Q: A glutamate sits at the end of a strand in the target, UPF0102 protein ENN72_02145 from a Bacillota bacterium, and a 92-residue minibinder is designed to dock against that strand.

The target sequence, possibly one domain of the protein, is: MSSNREIGAHAENKAAEYLKQKGYHILEQNFRTPLGEIDIIAKNKRDIVFCEVKYRKGVKAPSLEMINKDKQKKIIKAAYAYIKKNEHKWKKPYDFRFDALGLSDREVIHIEGAFYEC

The starting binder is: SEIDFLAEELEDGLPELMERFGLSKEEAEKLVQKIFEEARKKNDRYSPDATVRISIDKHGNAIITFRFTDDDGITIIIIRPLTKAQIMKLLE

The two are predicted to dock like this:
């Protein structure tokens, strides 16, 4: 019997594989700070992307209502921490994007630009 | 009201798109082409056979949805929301 933690870890691994298959390079998984956490941090040529991952049984029609405002603020704070920690390593500037990934056994829903820094 | 059409059914949505954005027919066609081109810039993530749906709300914001099945039989749905400002920038 799988625990909720085991199901979440499985979903995050599936999300990372999906992103790799779509040309992203995975930078971090489970990046945690005192102010918030980010499930997956990935990059492509132009963007560093901060992803929230959800596992969903019986995935329904696509929805823009993925992440509540309080969670968005925590993700943004964690993204700032990641950027400050790592920006000295980057050879060029990156744009930043916040995405949401919803996964089930047969479906991947990927919202590019699910929210913005306010 | 909301405009909702499949990309291959452009003629069905074109008159309302023209009215909603105050565009000539040529400008509306260019807008749809630019949205489609923007979506296709990331070809590695989309199947050539993807169904593309464009939904535009009364405020001019769009939701572009790409739906296809990958080689493993998994349905991939990519949603790209665009604000009116981002859409108008595509016409520049």
């Amino acid at each position: 019997m799988s625990s909720n933690r085991e199901i979440g870890a499985h979903a995050e691994n599936k999300a990372a594989e999906y992103l790799k298959q779509k040309g992203y390079h995975i930078l971090e998984q489970n990046f945690r700070t005192p102010l918030g956490e980010i499930d997956i941090i990935a990059k492509n040529k132009r963007d560093i992307v901060f992803c929230e991952v959800k596992y969903r049984k019986g995935v329904k029609a696509p929805s823009l209502e993925m992440i509540n405002k309080d969670k968005q603020k925590k993700i943004i704070k964690a993204a700032y921490a990641y950027i400050k920690k790592n920006e000295h390593k980057w050879k060029k500037p990156y744009d930043f994007r916040f995405d949401a990934l919803g996964l089930s056994d047969r479906e991947v829903i990927h919202i590019e630009g699910a929210f913005y820094e306010c | 009201s909301e405009i909702d059409f499949l990309a291959e059914e452009l003629e069905d949505g074109l008159p309302e798109l023209m009215e909603r954005f105050g565009l000539s027919k040529e400008e509306a066609e260019k807008l749809v082409q630019k949205i489609f081109e923007e979506a296709r810039k990331k070809n590695d993530r989309y199947s050539p056979d993807a169904t593309v749906r464009i939904s535009i709300d009364k405020h001019g914001n769009a939701i572009i949805t790409f739906r296809f099945t990958d080689d493993d039989g998994i349905t991939i749905i990519i949603i790209r929301p665009l604000t009116k400002a981002q859409i108008m920038k595509l016409l520049e």

How do they meet?

A: Every structure and binding outcome here is computed from models of the complex, and none is measured. The binder's third strand pairs with the target's edge: binder T75, I77 and I79 make backbone hydrogen bonds along target R106, V108, H110 and that glutamate, E112. Binder I76 rests against target Y18 and V108.

Q: Binder Q86, in the third helix, hydrogen-bonds to target Y116. How would Q86I change the interaction?

A: It likely wouldn't change it. Isoleucine cannot make that bond and finds no lasting partner, while binder D57 and H59 pick up contacts around target L64 and E65. Either the bond contributes little or these gains offset it. The starting design remains the parent sequence, the best so far and the basis for comparison.

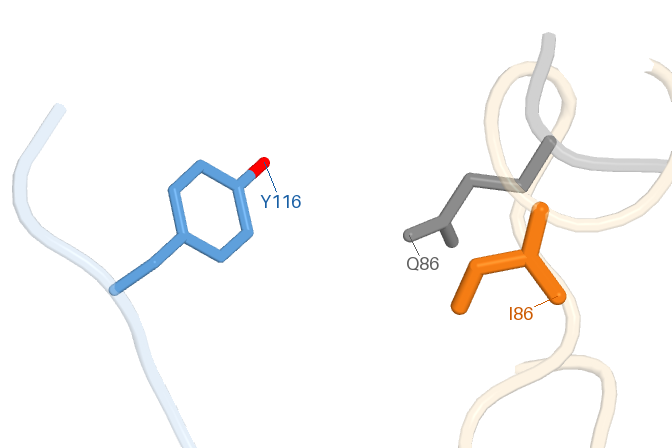
Q86I is shown near target Y116, with the old side chain gray, the new one orange and the target blue. Each close-up shows one of several predicted models, with close polar atoms joined by dashes; only those that persist from model to model count as bonds in the text.

Q: Binder I78 lies against target E112, R80 grazes it, R67 grazes target E107, and K42 has no stable partner. Which binds more strongly, K42Q/R67H/I78L/R80L or the parent sequence?

A: The parent sequence is predicted to win by a wide margin. The variant has no reliable docked arrangement. It trades away three basic side chains, two of them near target glutamates, and reshapes the pairing strand, but no single mutation can be blamed.

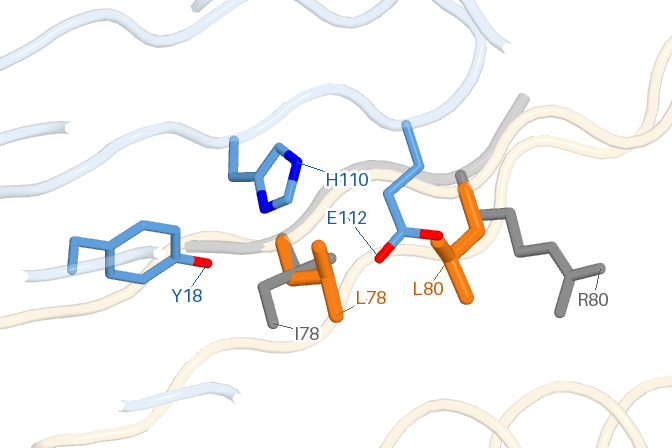
I78L and R80L are shown with target Y18, H110 and E112.

Q: Binder P81, on the third strand, touches target L64, I111 and G113. What is the expected outcome of P81V?

A: Binding is likely impaired. Valine keeps none of those contacts steadily, and the bond from binder Q86 to target Y116 also goes. Proline's rigid ring probably holds this end of the strand against the target's hydrophobic patch.

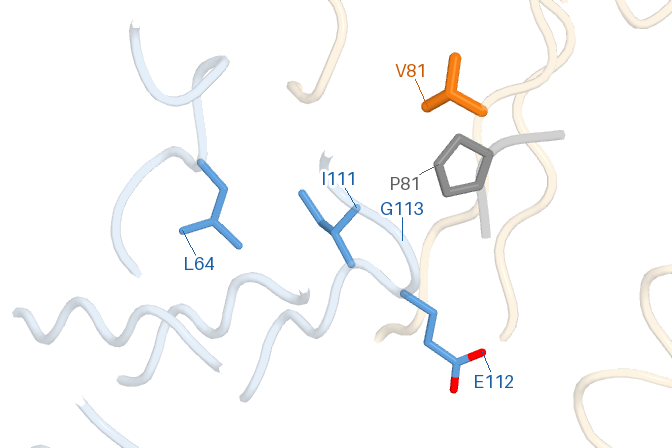
P81V is shown with target L64, I111, E112 and G113.

Q: Suppose I introduce I3A, in a loop at the binder's N-terminus that has no lasting contact with the target. What happens to binding?

A: Predicted binding increases, and I3A enters the parent sequence. Alanine doesn't reach the target either, and binder R45 and Q86 lose their contacts with target K22 and Y116. The contacts don't explain the gain.

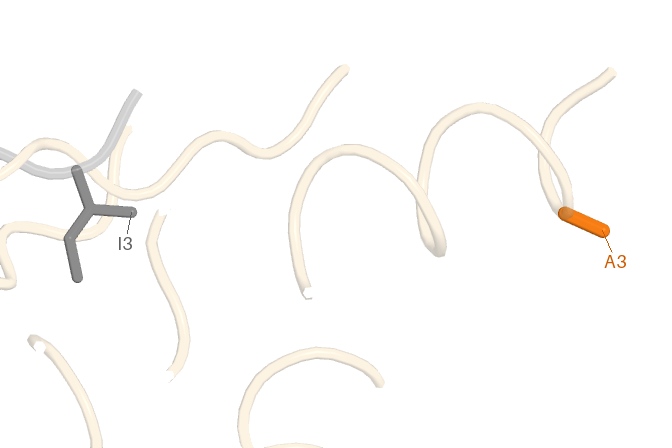
I3A is shown with the old binder laid onto the new pose and no target residue close enough to draw.

Q: In this parent sequence, I77 pairs with the target backbone and leans on target E107 and I109. Binder Y46 hydrogen-bonds to target E112, D57 brushes target L64, and E9 has no partner. How would E9D/Y46E/D57P/I77E change the interaction?

A: It would probably leave it about the same, so the parent sequence stays. Binder E77 keeps the backbone bonds to target V108 and H110, though its charge now lies near target E107. The other three new residues make no steady contact, and binder K42 gains a salt bridge to target E112. The pairing seems to tolerate a different side chain here, although the mutations could mask one another.

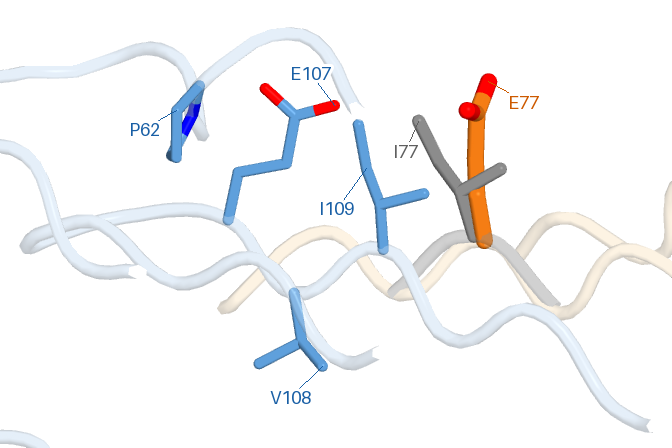
I77E is shown with target P62, E107, V108 and I109.

Q: Binder R80, on the third strand, only grazes target E112. How does R80I rank against the parent sequence?

A: The parent sequence is predicted to bind more strongly. Isoleucine does settle against target E112, but it removes a positive charge beside that acid. Attraction between opposite charges acts without close contact, and its loss may outweigh the added packing.

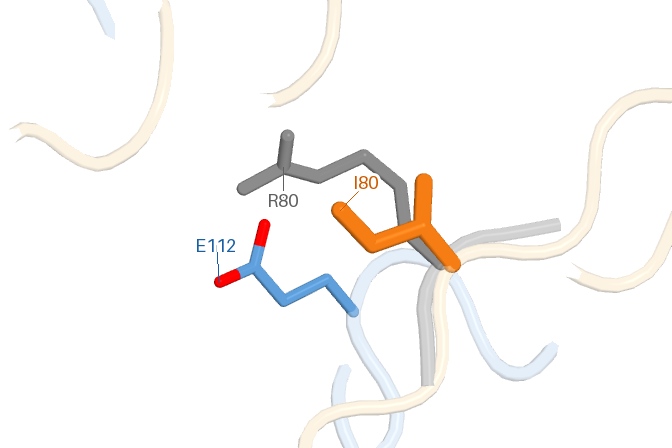
R80I is shown beside target E112.

Q: Binder I79 makes backbone bonds to target H110 and E112, and its side chain meets target P62 and I111. What should I expect from I79W?

A: Binding is likely to be severely impaired, and the variant finds no convincing placement on the target. Backbone pairing leaves a side chain limited room to move away, so the large indole probably cannot fit without prying the strands apart.

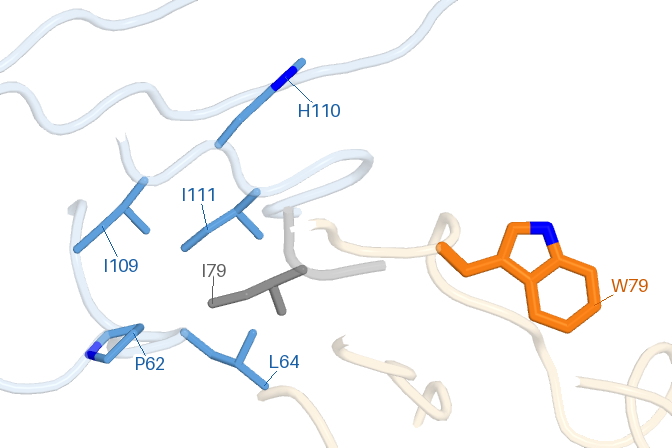
I79W is laid onto the earlier design's pose, with target P62, L64, I109, H110 and I111.

Q: Say I make I77M, where the binder's isoleucine lies against target E107 and I109 and pairs with V108 and H110. What happens to binding?

A: Predicted binding drops sharply, again without a dependable docked model. Methionine is hydrophobic too, but longer and unbranched, and it may suit this spot poorly. That is tentative, since the variant carrying a flexible glutamate here held level.

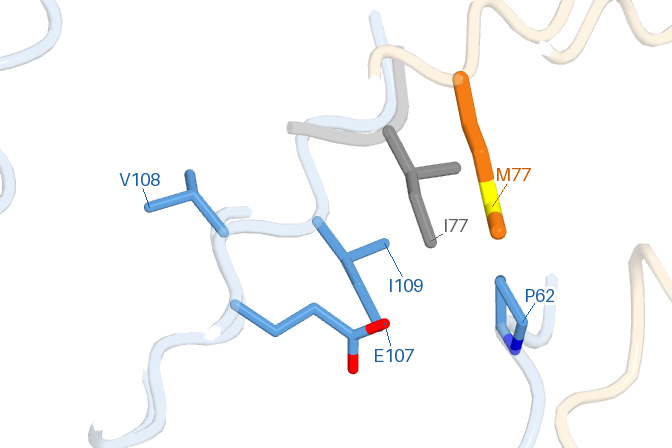
I77M is laid onto the earlier design's pose, with target P62, E107, V108 and I109.

Q: How would I77F, replacing that same isoleucine with an aromatic residue, change the interaction?

A: It is expected to weaken it, though less than methionine does. Phenylalanine keeps the backbone bonds and the contact with target I109, but neither it nor binder T75 now rests on target E107. A new salt bridge from binder K58 to target E65 doesn't make up the difference. The ring may crowd the paired strands.

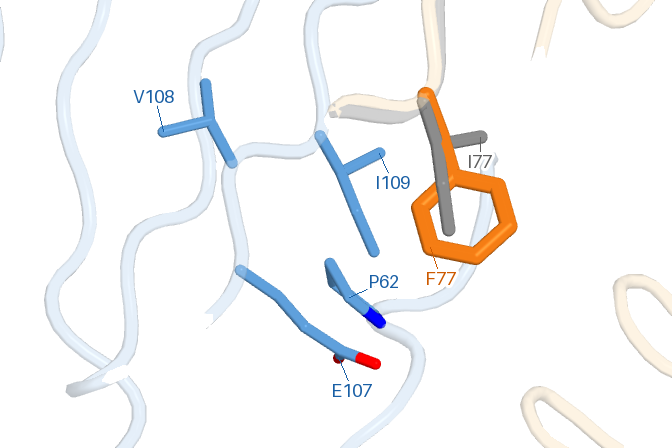
I77F is shown with target P62, E107, V108 and I109.

Q: Binder L17, in the first helix, makes no steady contact with the target. Which binds more strongly, L17V or the parent sequence?

A: The variant appears stronger in the models, so L17V joins I3A in the parent sequence. Valine also stays off the target. However, binder K42 gains a salt bridge to target E112 and a hydrogen bond involving the backbone at target K22, while binder Y46 releases E112. A smaller side chain may let the helices settle differently and bring that lysine into reach.

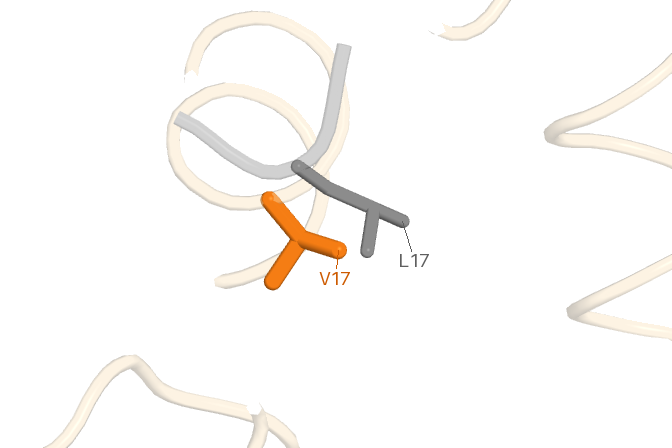
L17V is shown with the old binder laid onto the new pose and no target residue within drawing range.

Q: Binder T75 and I79 pair with the target strand and touch target E107 and I111, respectively. Binder E38 sits near the like charge of target E112, and Q86 currently has no partner. What is the expected outcome of E38D/T75I/I79K/Q86R?

A: Binding is likely impaired. Binder I75 and K79 preserve the pairing and those contacts, D38 and R86 touch nothing steadily, and R80 gains a salt bridge to target E112. But binder P81 leaves target I111, and binder K42 loses its bond to target K22. A lysine beside hydrophobic I111 is a plausible cost, though this variant doesn't isolate it.

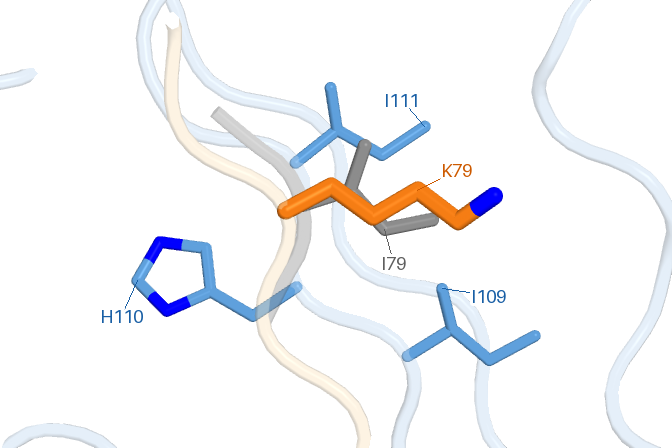
I79K is shown with target I109, H110 and I111.

Q: Suppose I introduce K89A in the binder's third helix, where the lysine has no regular target partner. What happens to binding?

A: Predicted binding decreases. Alanine makes no contact either, and the rest of the interface looks unchanged, so the contacts offer no explanation.

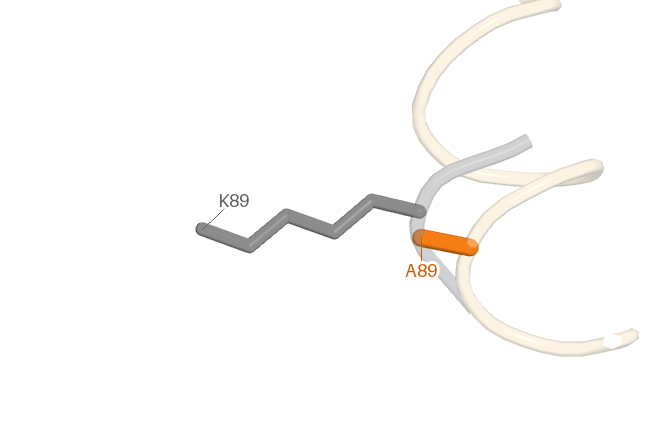
K89A is shown with no target residue near enough to draw.

Q: Binder I78, in the middle of the pairing strand, lies against target E112. How would I78T change the interaction?

A: It is predicted to weaken it greatly. Threonine still touches target E112, but the binder shifts, its K42 loses both target K22 and E112, and its P81 comes off target I111. Threonine branches like isoleucine but is smaller and polar, which suggests that hydrophobic bulk here helps seat the whole binder.

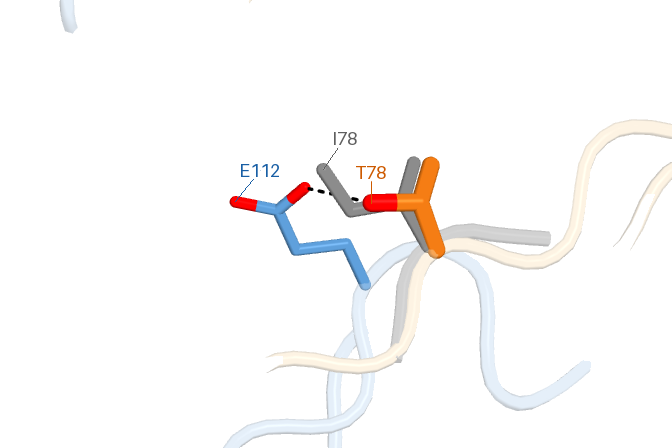
I78T is shown by target E112, with the old binder laid onto the new pose.

Q: Binder R45, a loop residue, began with contacts to target K22, Y24 and E112 but has no steady ones in the current parent sequence. How does R45W rank against it?

A: The parent sequence is expected to bind more strongly. Tryptophan finds no partner, and binder K42 loses its bond to target K22, although binder R80 gains a salt bridge to target E112. The bulky ring may disturb the loop beside K42.

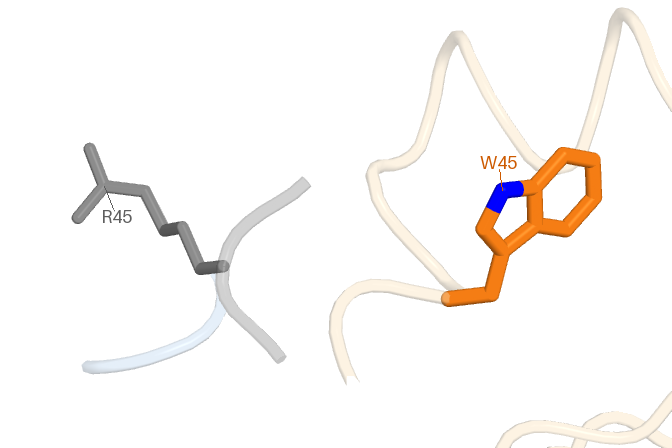
R45W is shown with the old binder laid onto the new pose and no target residue close enough to include.

Q: What should I expect from I77A, which shortens the binder side chain lying on target E107 and I109?

A: Binding is likely comparable, and the parent sequence is kept. Alanine gives up both side-chain contacts, and binder I76 slips off target V108, yet the backbone bonds survive. Position 77 seems to contribute mainly through its backbone, with little penalty for a small side chain and a clear one for large hydrophobic replacements.

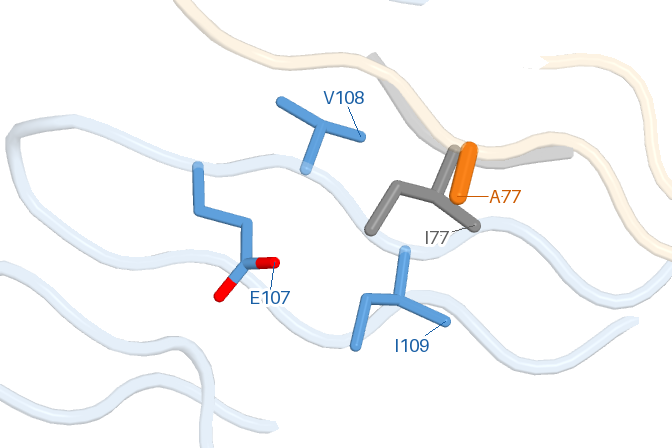
I77A is shown with target E107, V108 and I109.

Q: Say I make R80E, where the binder's arginine skims target E112. What happens to binding?

A: Predicted binding falls steeply. The new glutamate places a negative charge next to target E112. Repulsion would explain why reversing the charge costs more than removing it with R80I.

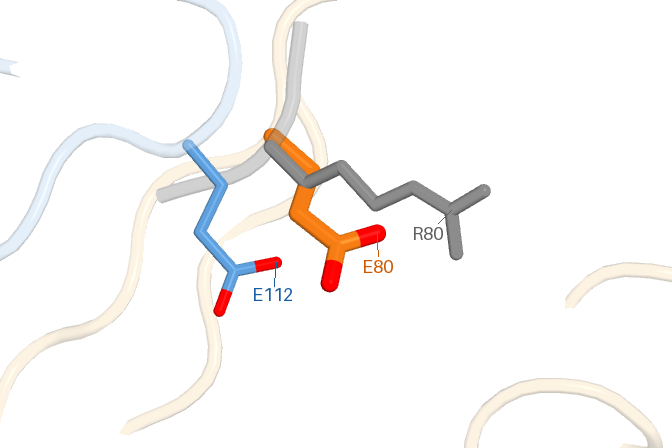
R80E is shown beside target E112.

Q: Binder E2 and L6, in the N-terminal loop, and T65, on the second strand, have no lasting target contacts, while R80 just reaches target E112. How would E2L/L6N/T65V/R80I change the interaction?

A: It is predicted to strengthen it, and all four mutations are carried forward. Binder I80 nestles against target E112 and I79 gains target L64, while I77 lets go of target E107. The other three new residues stay off the target. R80I alone did worse in an earlier parent sequence, so its value seems to depend on context. Perhaps the charge matters less once binder K42 pairs with E112, or the accompanying mutations supply the gain.

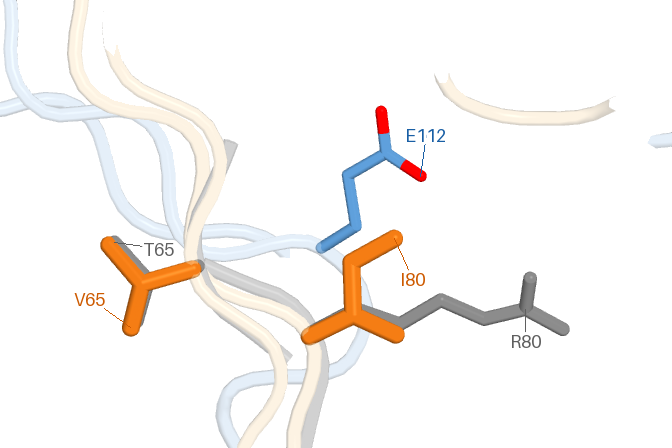
R80I and T65V are shown with target E112.

Q: Which design comes out best overall?

A: That last variant, which carries E2L/I3A/L6N/L17V/T65V/R80I relative to the start. Its predicted binding is far better than the starting design's, and its interface is modelled with confidence.

Its sequence is: SLADFNAEELEDGLPEVMERFGLSKEEAEKLVQKIFEEARKKNDRYSPDATVRISIDKHGNAIIVFRFTDDDGITIIIIIPLTKAQIMKLLE

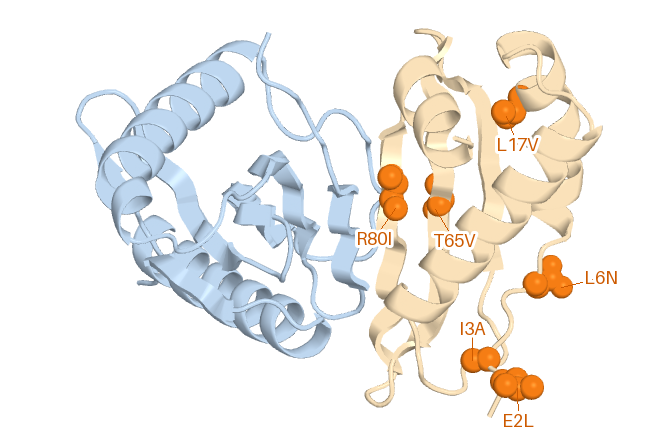
The final complex is shown with the target pale blue, the binder pale orange and the side chains that differ from the start as orange spheres.

Q: What does this target want from a binder?

A: The predictions favor a strand that pairs with target R106 through E112 using the backbones of binder positions 75, 77 and 79. Around it, they favor isoleucine at 78 against target E112, isoleucine at 79 toward target L64 and I111, and proline at 81 on I111. Binder I74 and I76 also stay in contact, though neither is tested by mutation. Position 77 accepts isoleucine or alanine.

Near target E112, the best models have a salt bridge from binder K42, with arginine or, in the final context, isoleucine at 80. They disfavor an acid at 80, threonine at 78, valine at 81, tryptophan at 79 or 45, methionine or phenylalanine at 77, and alanine at 89. Positions away from the interface deserve attention too, since I3A and L17V each improve predicted binding without touching the target.